Mutating a nanobody against a pyridoxamine 5'-phosphate oxidase family protein

The target, a pyridoxamine 5'-phosphate oxidase family protein from Actinomycetota, had this sequence, possibly a single domain: MATDRNGLTVLTVDECLRLLTSHVPRVGRIAFVPDGRPVILPVNYLFHEGSVVFRSDPGSKMAAASACEHVAFEVDAIDPTWEEGWSVLVQGRGEQVTDPEELEHLEALPLRPWAPGAKAAYVRISSTQISGRRIE

The starting nanobody, numbered sequentially rather than by an antibody scheme, was: QVQLVESGGGLVQAGGSLRLSCAASGYISSIDMTGWYRQAPGKERELVAGIWSRSGRTYYADSVKGRFTISRDNAKNTVYLQMNSLKPEDTAVYYCAAIRMYPDYNTYWGQGTQVTVSS

Nothing was measured experimentally; all structures and binding effects are computational predictions.

The first mutant combined R54A and S55R, and its predicted affinity came out far behind that of the parent, the starting nanobody. Both positions lay in CDR2. R54 had formed a salt bridge with target E49 and packed against target H105, while S55 had hydrogen-bonded to E49's side chain and backbone. The mutant could not be placed reliably on the target. Moving the arginine along by one position apparently could not replace this arrangement, though either mutation might have been responsible.

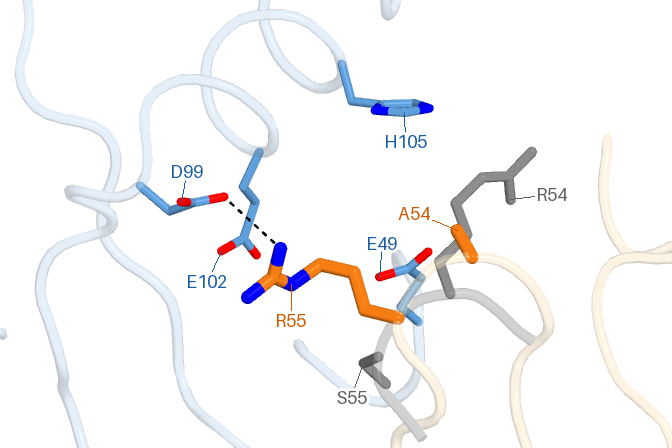
R54A and S55R near target E49 and H105, with old side chains in gray, new ones in orange and target residues in blue. Only one of the repeated predictions is pictured each time, with dashes for its possible hydrogen bonds; the text goes by what most predictions agree on, which may be fewer bonds.

With Y105F in CDR3, the target was predicted to be held more weakly. The parent's Y105 had rested against L17 and R18 on a target helix, and the mutant had no dependable pose. Phenylalanine lacks only the hydroxyl, which had shown no hydrogen bond to the target, so the contacts did not explain the loss.

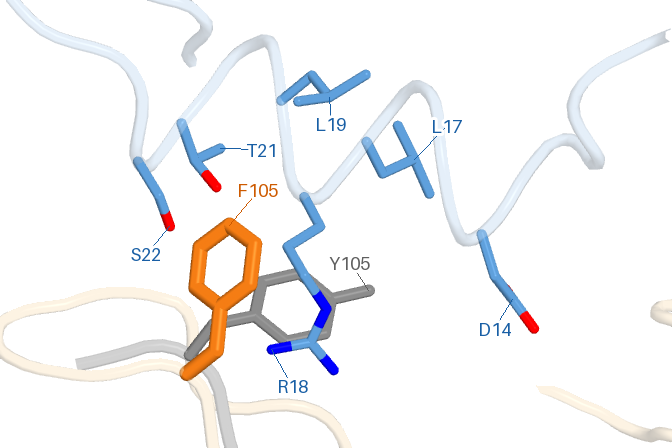
Y105F laid onto the parent's pose, near target L17 and R18.

The mutant carrying W52N and M101Q lost a great deal of predicted affinity. W52 in CDR2 had covered target L17, F47, E49 and G50, and M101 in CDR3 had leaned on target L17 and T21. No convincing complex emerged. Putting polar amides in place of these hydrophobic side chains probably left the surface around L17 poorly covered.

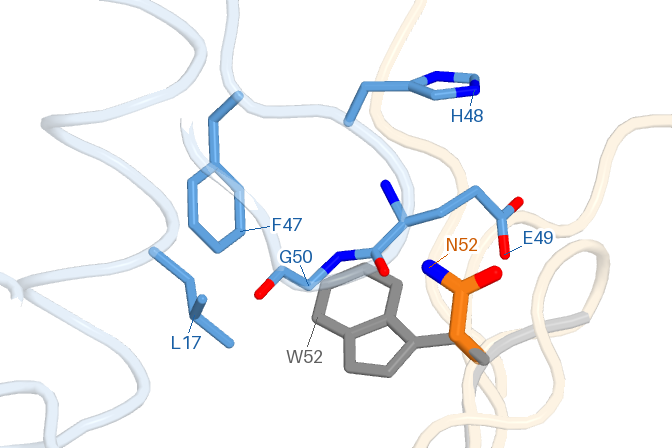
W52N laid onto the parent's pose, near target L17, F47, E49 and G50.

For S55G, the computed affinity came out behind the parent's, and the binding position was uncertain. Glycine can still make backbone hydrogen bonds, but it has no hydroxyl to offer target E49 and it makes a loop more flexible. Either effect could have unsettled this part of CDR2.

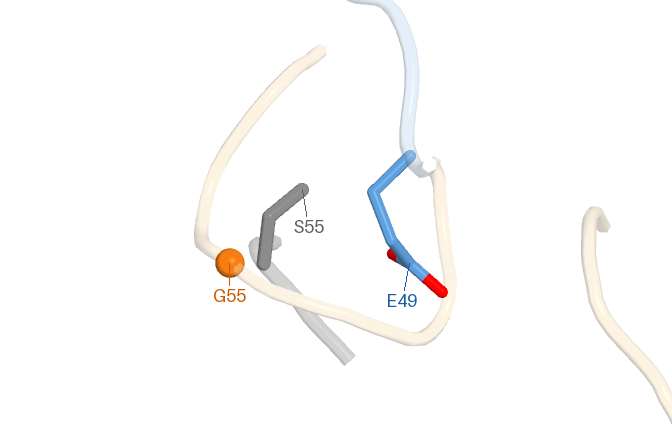
S55G laid onto the parent's pose, beside target E49.

With Y102F in CDR3, the target was expected to be bound less tightly. Y102 had packed against target T21 and L46 and hydrogen-bonded to the backbone of target F47. The mutant's pose was unreliable, but removing the hydroxyl plausibly broke the bond that anchored the ring to that strand.

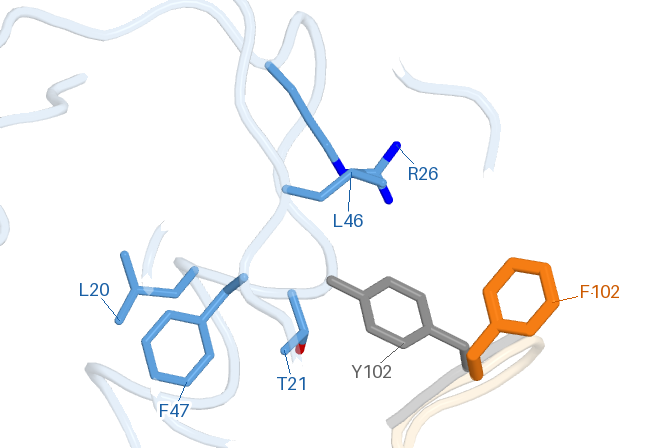
Y102F among target T21, L46 and F47.

Pairing Y59R with Y105D cost the nanobody much of its predicted affinity. Y59 in CDR2 had touched target V13, and Y105 had lain against the same helix at L17 and R18. Both aromatic rings gave way to charged groups, which are costly to bury, and no clear pose remained. An aspartate might have paired with R18, but there was no sign of such a rescue.

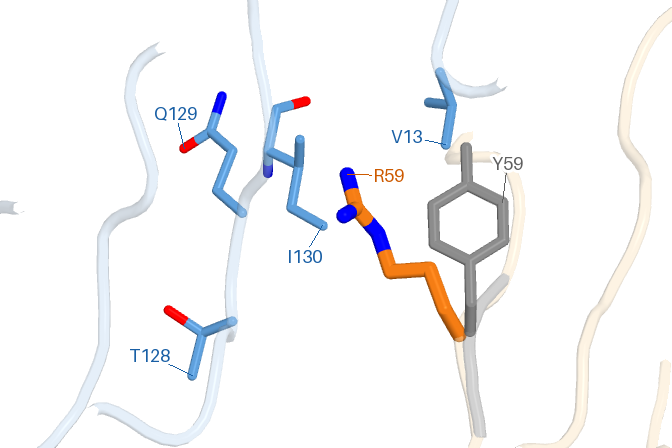
Y59R laid onto the parent's pose, near target V13 and I130.

The modelled affinity of the Y59M and Y105V mutant fell behind the parent's. These replacements were hydrophobic, yet the complex was again poorly defined. Greasiness alone seemed insufficient at one or both sites; a short, branched valine, for instance, might not reach across target L17 and R18 as tyrosine had.

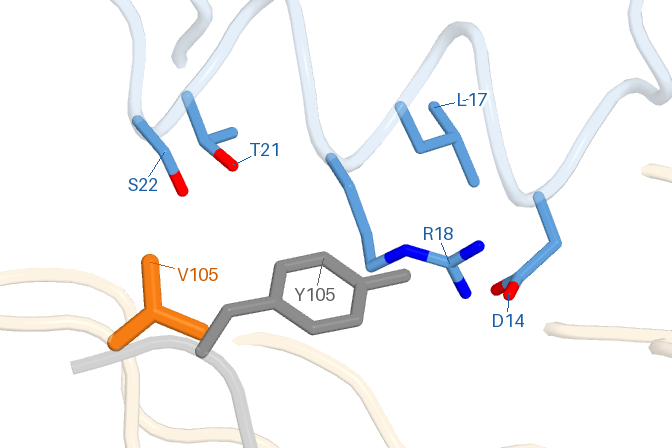
Y105V near target L17, R18 and T21.

With S53T and Y105R, the predicted hold on the target was weaker. S53 in CDR2 had only grazed target E49, so threonine added bulk at the edge of a contact. Arginine at 105 would have brought a positive charge close to target R18. Repulsion was a reasonable suspect, but with paired mutations and no trustworthy pose it remained a guess.

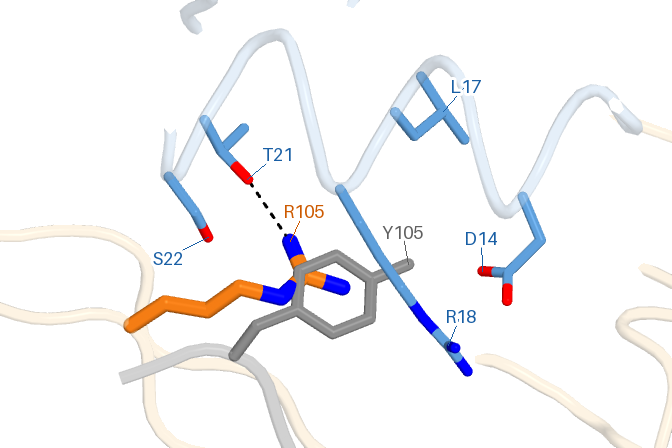
Y105R near target D14, L17 and R18.

The M101F mutant lost predicted affinity. Whereas methionine had packed against target L17 and T21, phenylalanine met target F32, V39 and S60, because the nanobody was modelled in a different pose. The rigid ring may have fitted poorly where a flexible chain had settled against the helix, and its new contacts were no evidence of a better site.

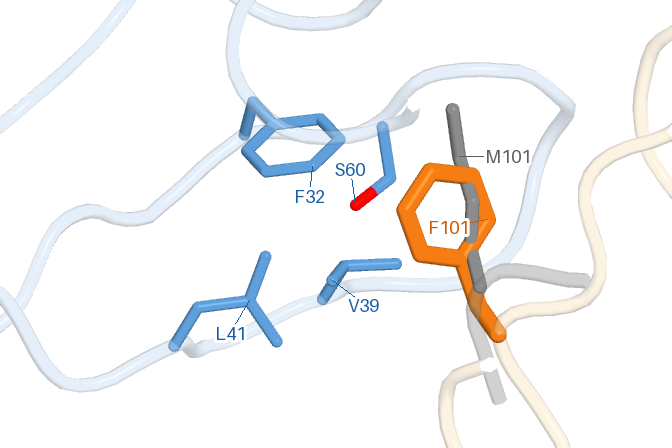
M101F near target F32, V39 and S60, with the parent laid onto the mutant's pose.

For R54Y with Y105K, predicted affinity came out far below the parent's, and the nanobody found no well-defined placement. Tyrosine could not reproduce R54's salt bridge to target E49, while lysine would have exchanged the ring beside target R18 for another positive charge. The two effects could not be separated.

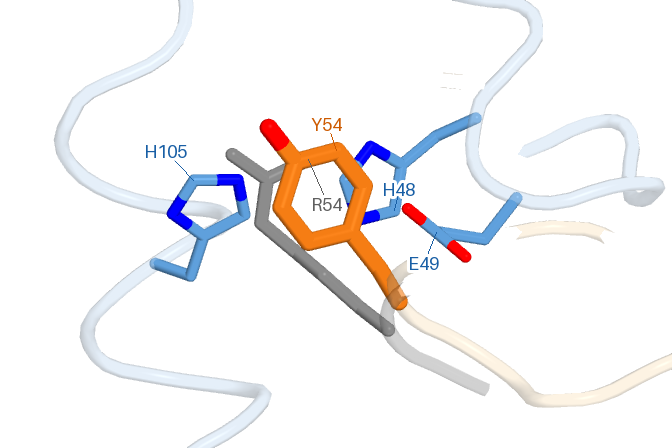
R54Y laid onto the parent's pose, near target E49 and H105.

With D32S and Y59S, the target was predicted to be held about as tightly as before. Serine at 32 in CDR1 removed a negative charge near target E49 and only brushed that residue, while serine at 59 lost the contact with target V13. Elsewhere, binder S53 gained a backbone hydrogen bond to E49, but R54 lost its salt bridge and R57 its bond to the E49 backbone. Gains and losses may have cancelled, and the starting nanobody remained the parent.

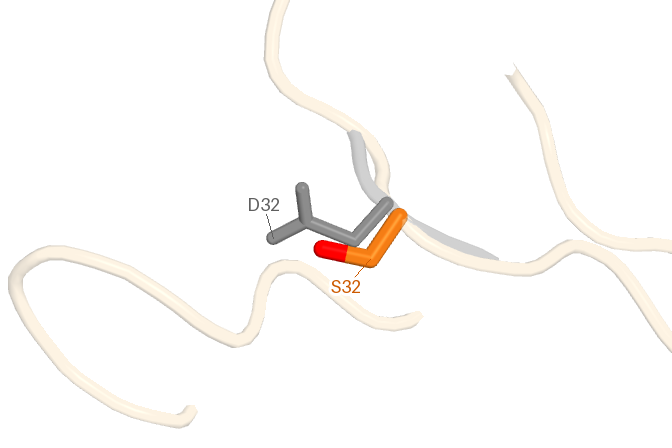
D32S, with no target residue close enough to be drawn.

The mutant with I28T and W52F gained predicted affinity. Position 28 in CDR1 made no lasting target contact with either side chain. F52 kept tryptophan's packing against target F47, E49 and G50 but no longer reached L17. Meanwhile binder S53 gained a backbone hydrogen bond to E49, R57 packed against G50, and Y102 against F47. The smaller ring may have let its neighbours settle closer, although this pair alone could not assign credit. Both mutations were carried into the new parent.

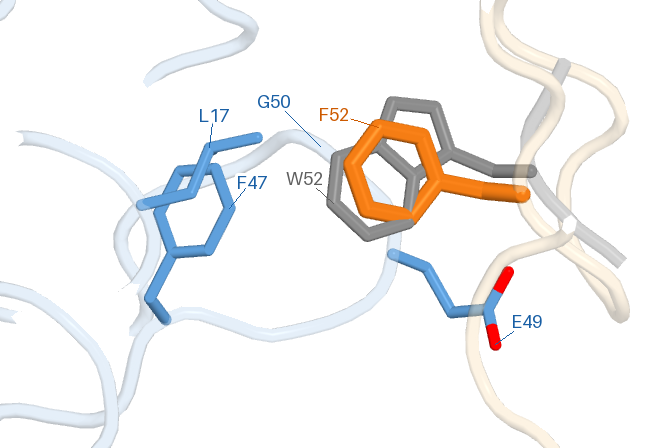
W52F near target L17, F47, E49 and G50.

The predicted affinity of the reversal, F52W, came out behind that of this parent. Tryptophan regained its contact with target L17, but binder R57 no longer packed against G50. Because T28 stayed in place, this comparison isolated position 52 and favored phenylalanine, which was kept. Touching more of the target had not meant a better fit.

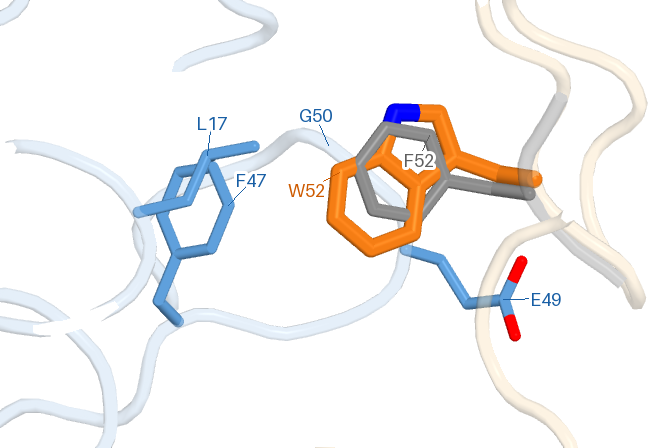
F52W near target L17, F47, E49 and G50.

With R57I in CDR2, the target was predicted to be held more tightly. In the parent, R57 had hydrogen-bonded to target S126 and the E49 backbone and packed against G50, but it had also sat near the positively charged target R124. Isoleucine retained only the G50 packing, and binder S55 also lost a hydrogen bond to E49. Relief of charge repulsion, together with a nonpolar cover for G50, probably outweighed the lost bonds. R57I joined I28T and W52F in the parent.

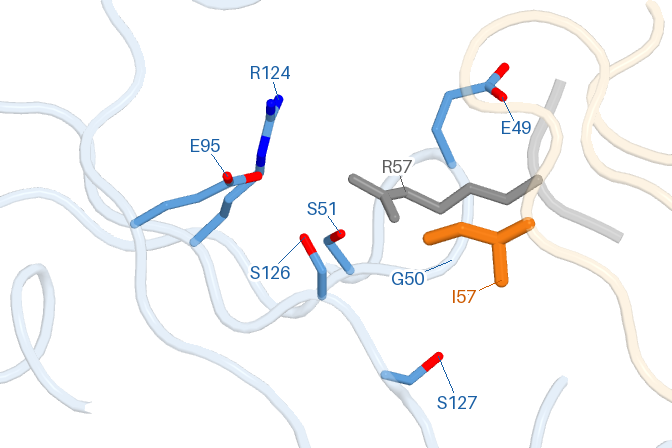
R57I near target E49, G50, R124 and S126.

The mutant combining S55N and Y105F lost predicted affinity heavily. N55 still packed against target E49 and bonded to its backbone, but the hydrogen bond from the binder's own backbone at 55 disappeared, as did I57's packing against G50. F105 touched target L17 and R18, where the parent's tyrosine now touched only R18. The larger asparagine may have displaced CDR2, but Y105F had been unfavorable alone in the starting nanobody, so both could have contributed.

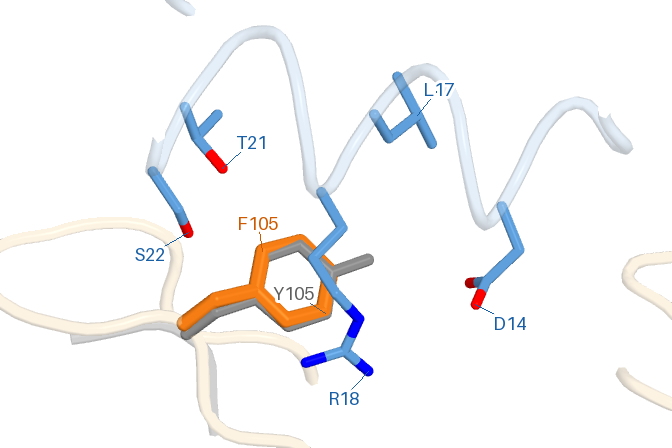
Y105F near target L17 and R18.

For F52H with S53Y, the computed affinity came out far behind the parent's, with no credible pose. Histidine put a more polar ring where F52 had packed against target F47, E49 and G50. Tyrosine added considerable bulk where S53 had approached closely enough to bond to E49 through its backbone. Poorer packing, crowding or both could have been responsible.

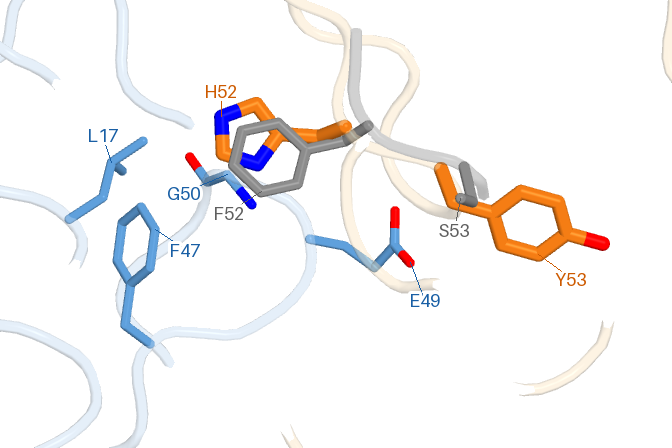
F52H and S53Y laid onto the parent's pose, near target F47, E49 and G50.

With R54K, the target was expected to be held about equally tightly. The parent's R54 no longer formed a salt bridge, and lysine preserved both its backbone hydrogen bond and its packing with target E49. A new hydrogen bond to target H105 brought no clear benefit. Either long, basic side chain seemed to serve, and R54 was retained.

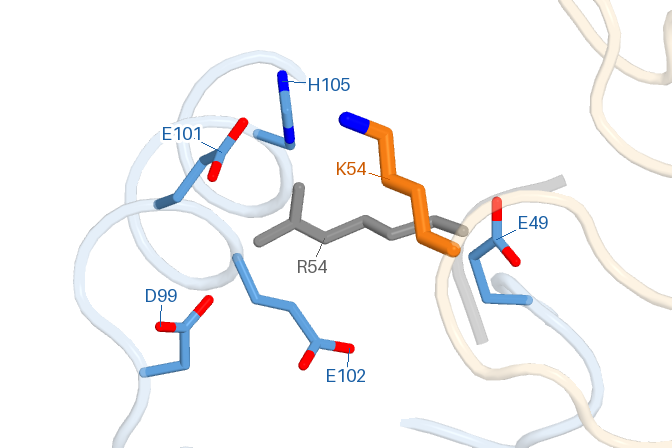
R54K near target E49 and H105.

The best design therefore carried I28T, W52F and R57I. It was predicted to bind far better than the starting nanobody, with moderate confidence in the modelled interface, and its sequence was: QVQLVESGGGLVQAGGSLRLSCAASGYTSSIDMTGWYRQAPGKERELVAGIFSRSGITYYADSVKGRFTISRDNAKNTVYLQMNSLKPEDTAVYYCAAIRMYPDYNTYWGQGTQVTVSS

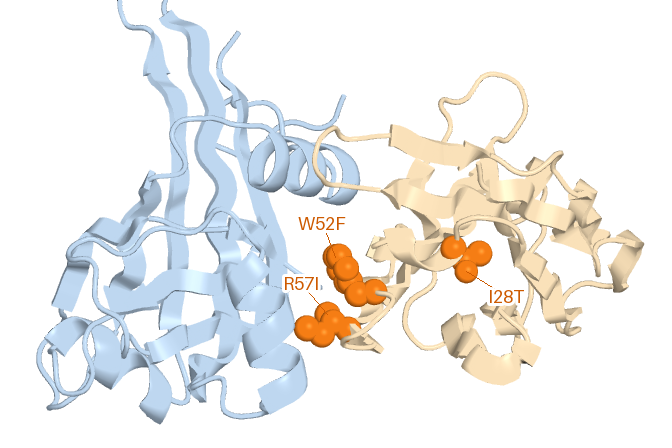
The final complex, with the target in pale blue, the nanobody in pale orange and side chains that differ from the start as orange spheres.

The predictions favored a binder that covered both the target's E49–G50 loop and its helix from V13 to T21. At the loop, they favored phenylalanine over tryptophan at binder position 52, and nonpolar isoleucine over arginine at 57, near target R124. Binder residues 53 to 55 held E49 largely through backbone hydrogen bonds, with serine preferred at 55 and either arginine or lysine acceptable at 54. Mutants with larger residues at 53 or 55, or polar ones at 52, fared worse, although each carried a second mutation.

Along the helix, the predictions favored flexible methionine over phenylalanine at binder 101, against target L17 and T21. They favored tyrosine at 102, bridging T21 and the L46–F47 strand, and at 105, against R18; even removing the hydroxyl was unfavorable at both, and no mutant replacing Y105 matched its parent. Binder M33 on target L17 and framework Y37 on target D14 also contributed contacts but were never varied. Binder Y59 finished against target V13 and I130, with a hydrogen bond to S127, though it had been replaceable alongside D32S. Overall, the models favored keeping these tyrosines and a snug CDR2, while avoiding extra bulk around target E49 and a positive charge beside target R124.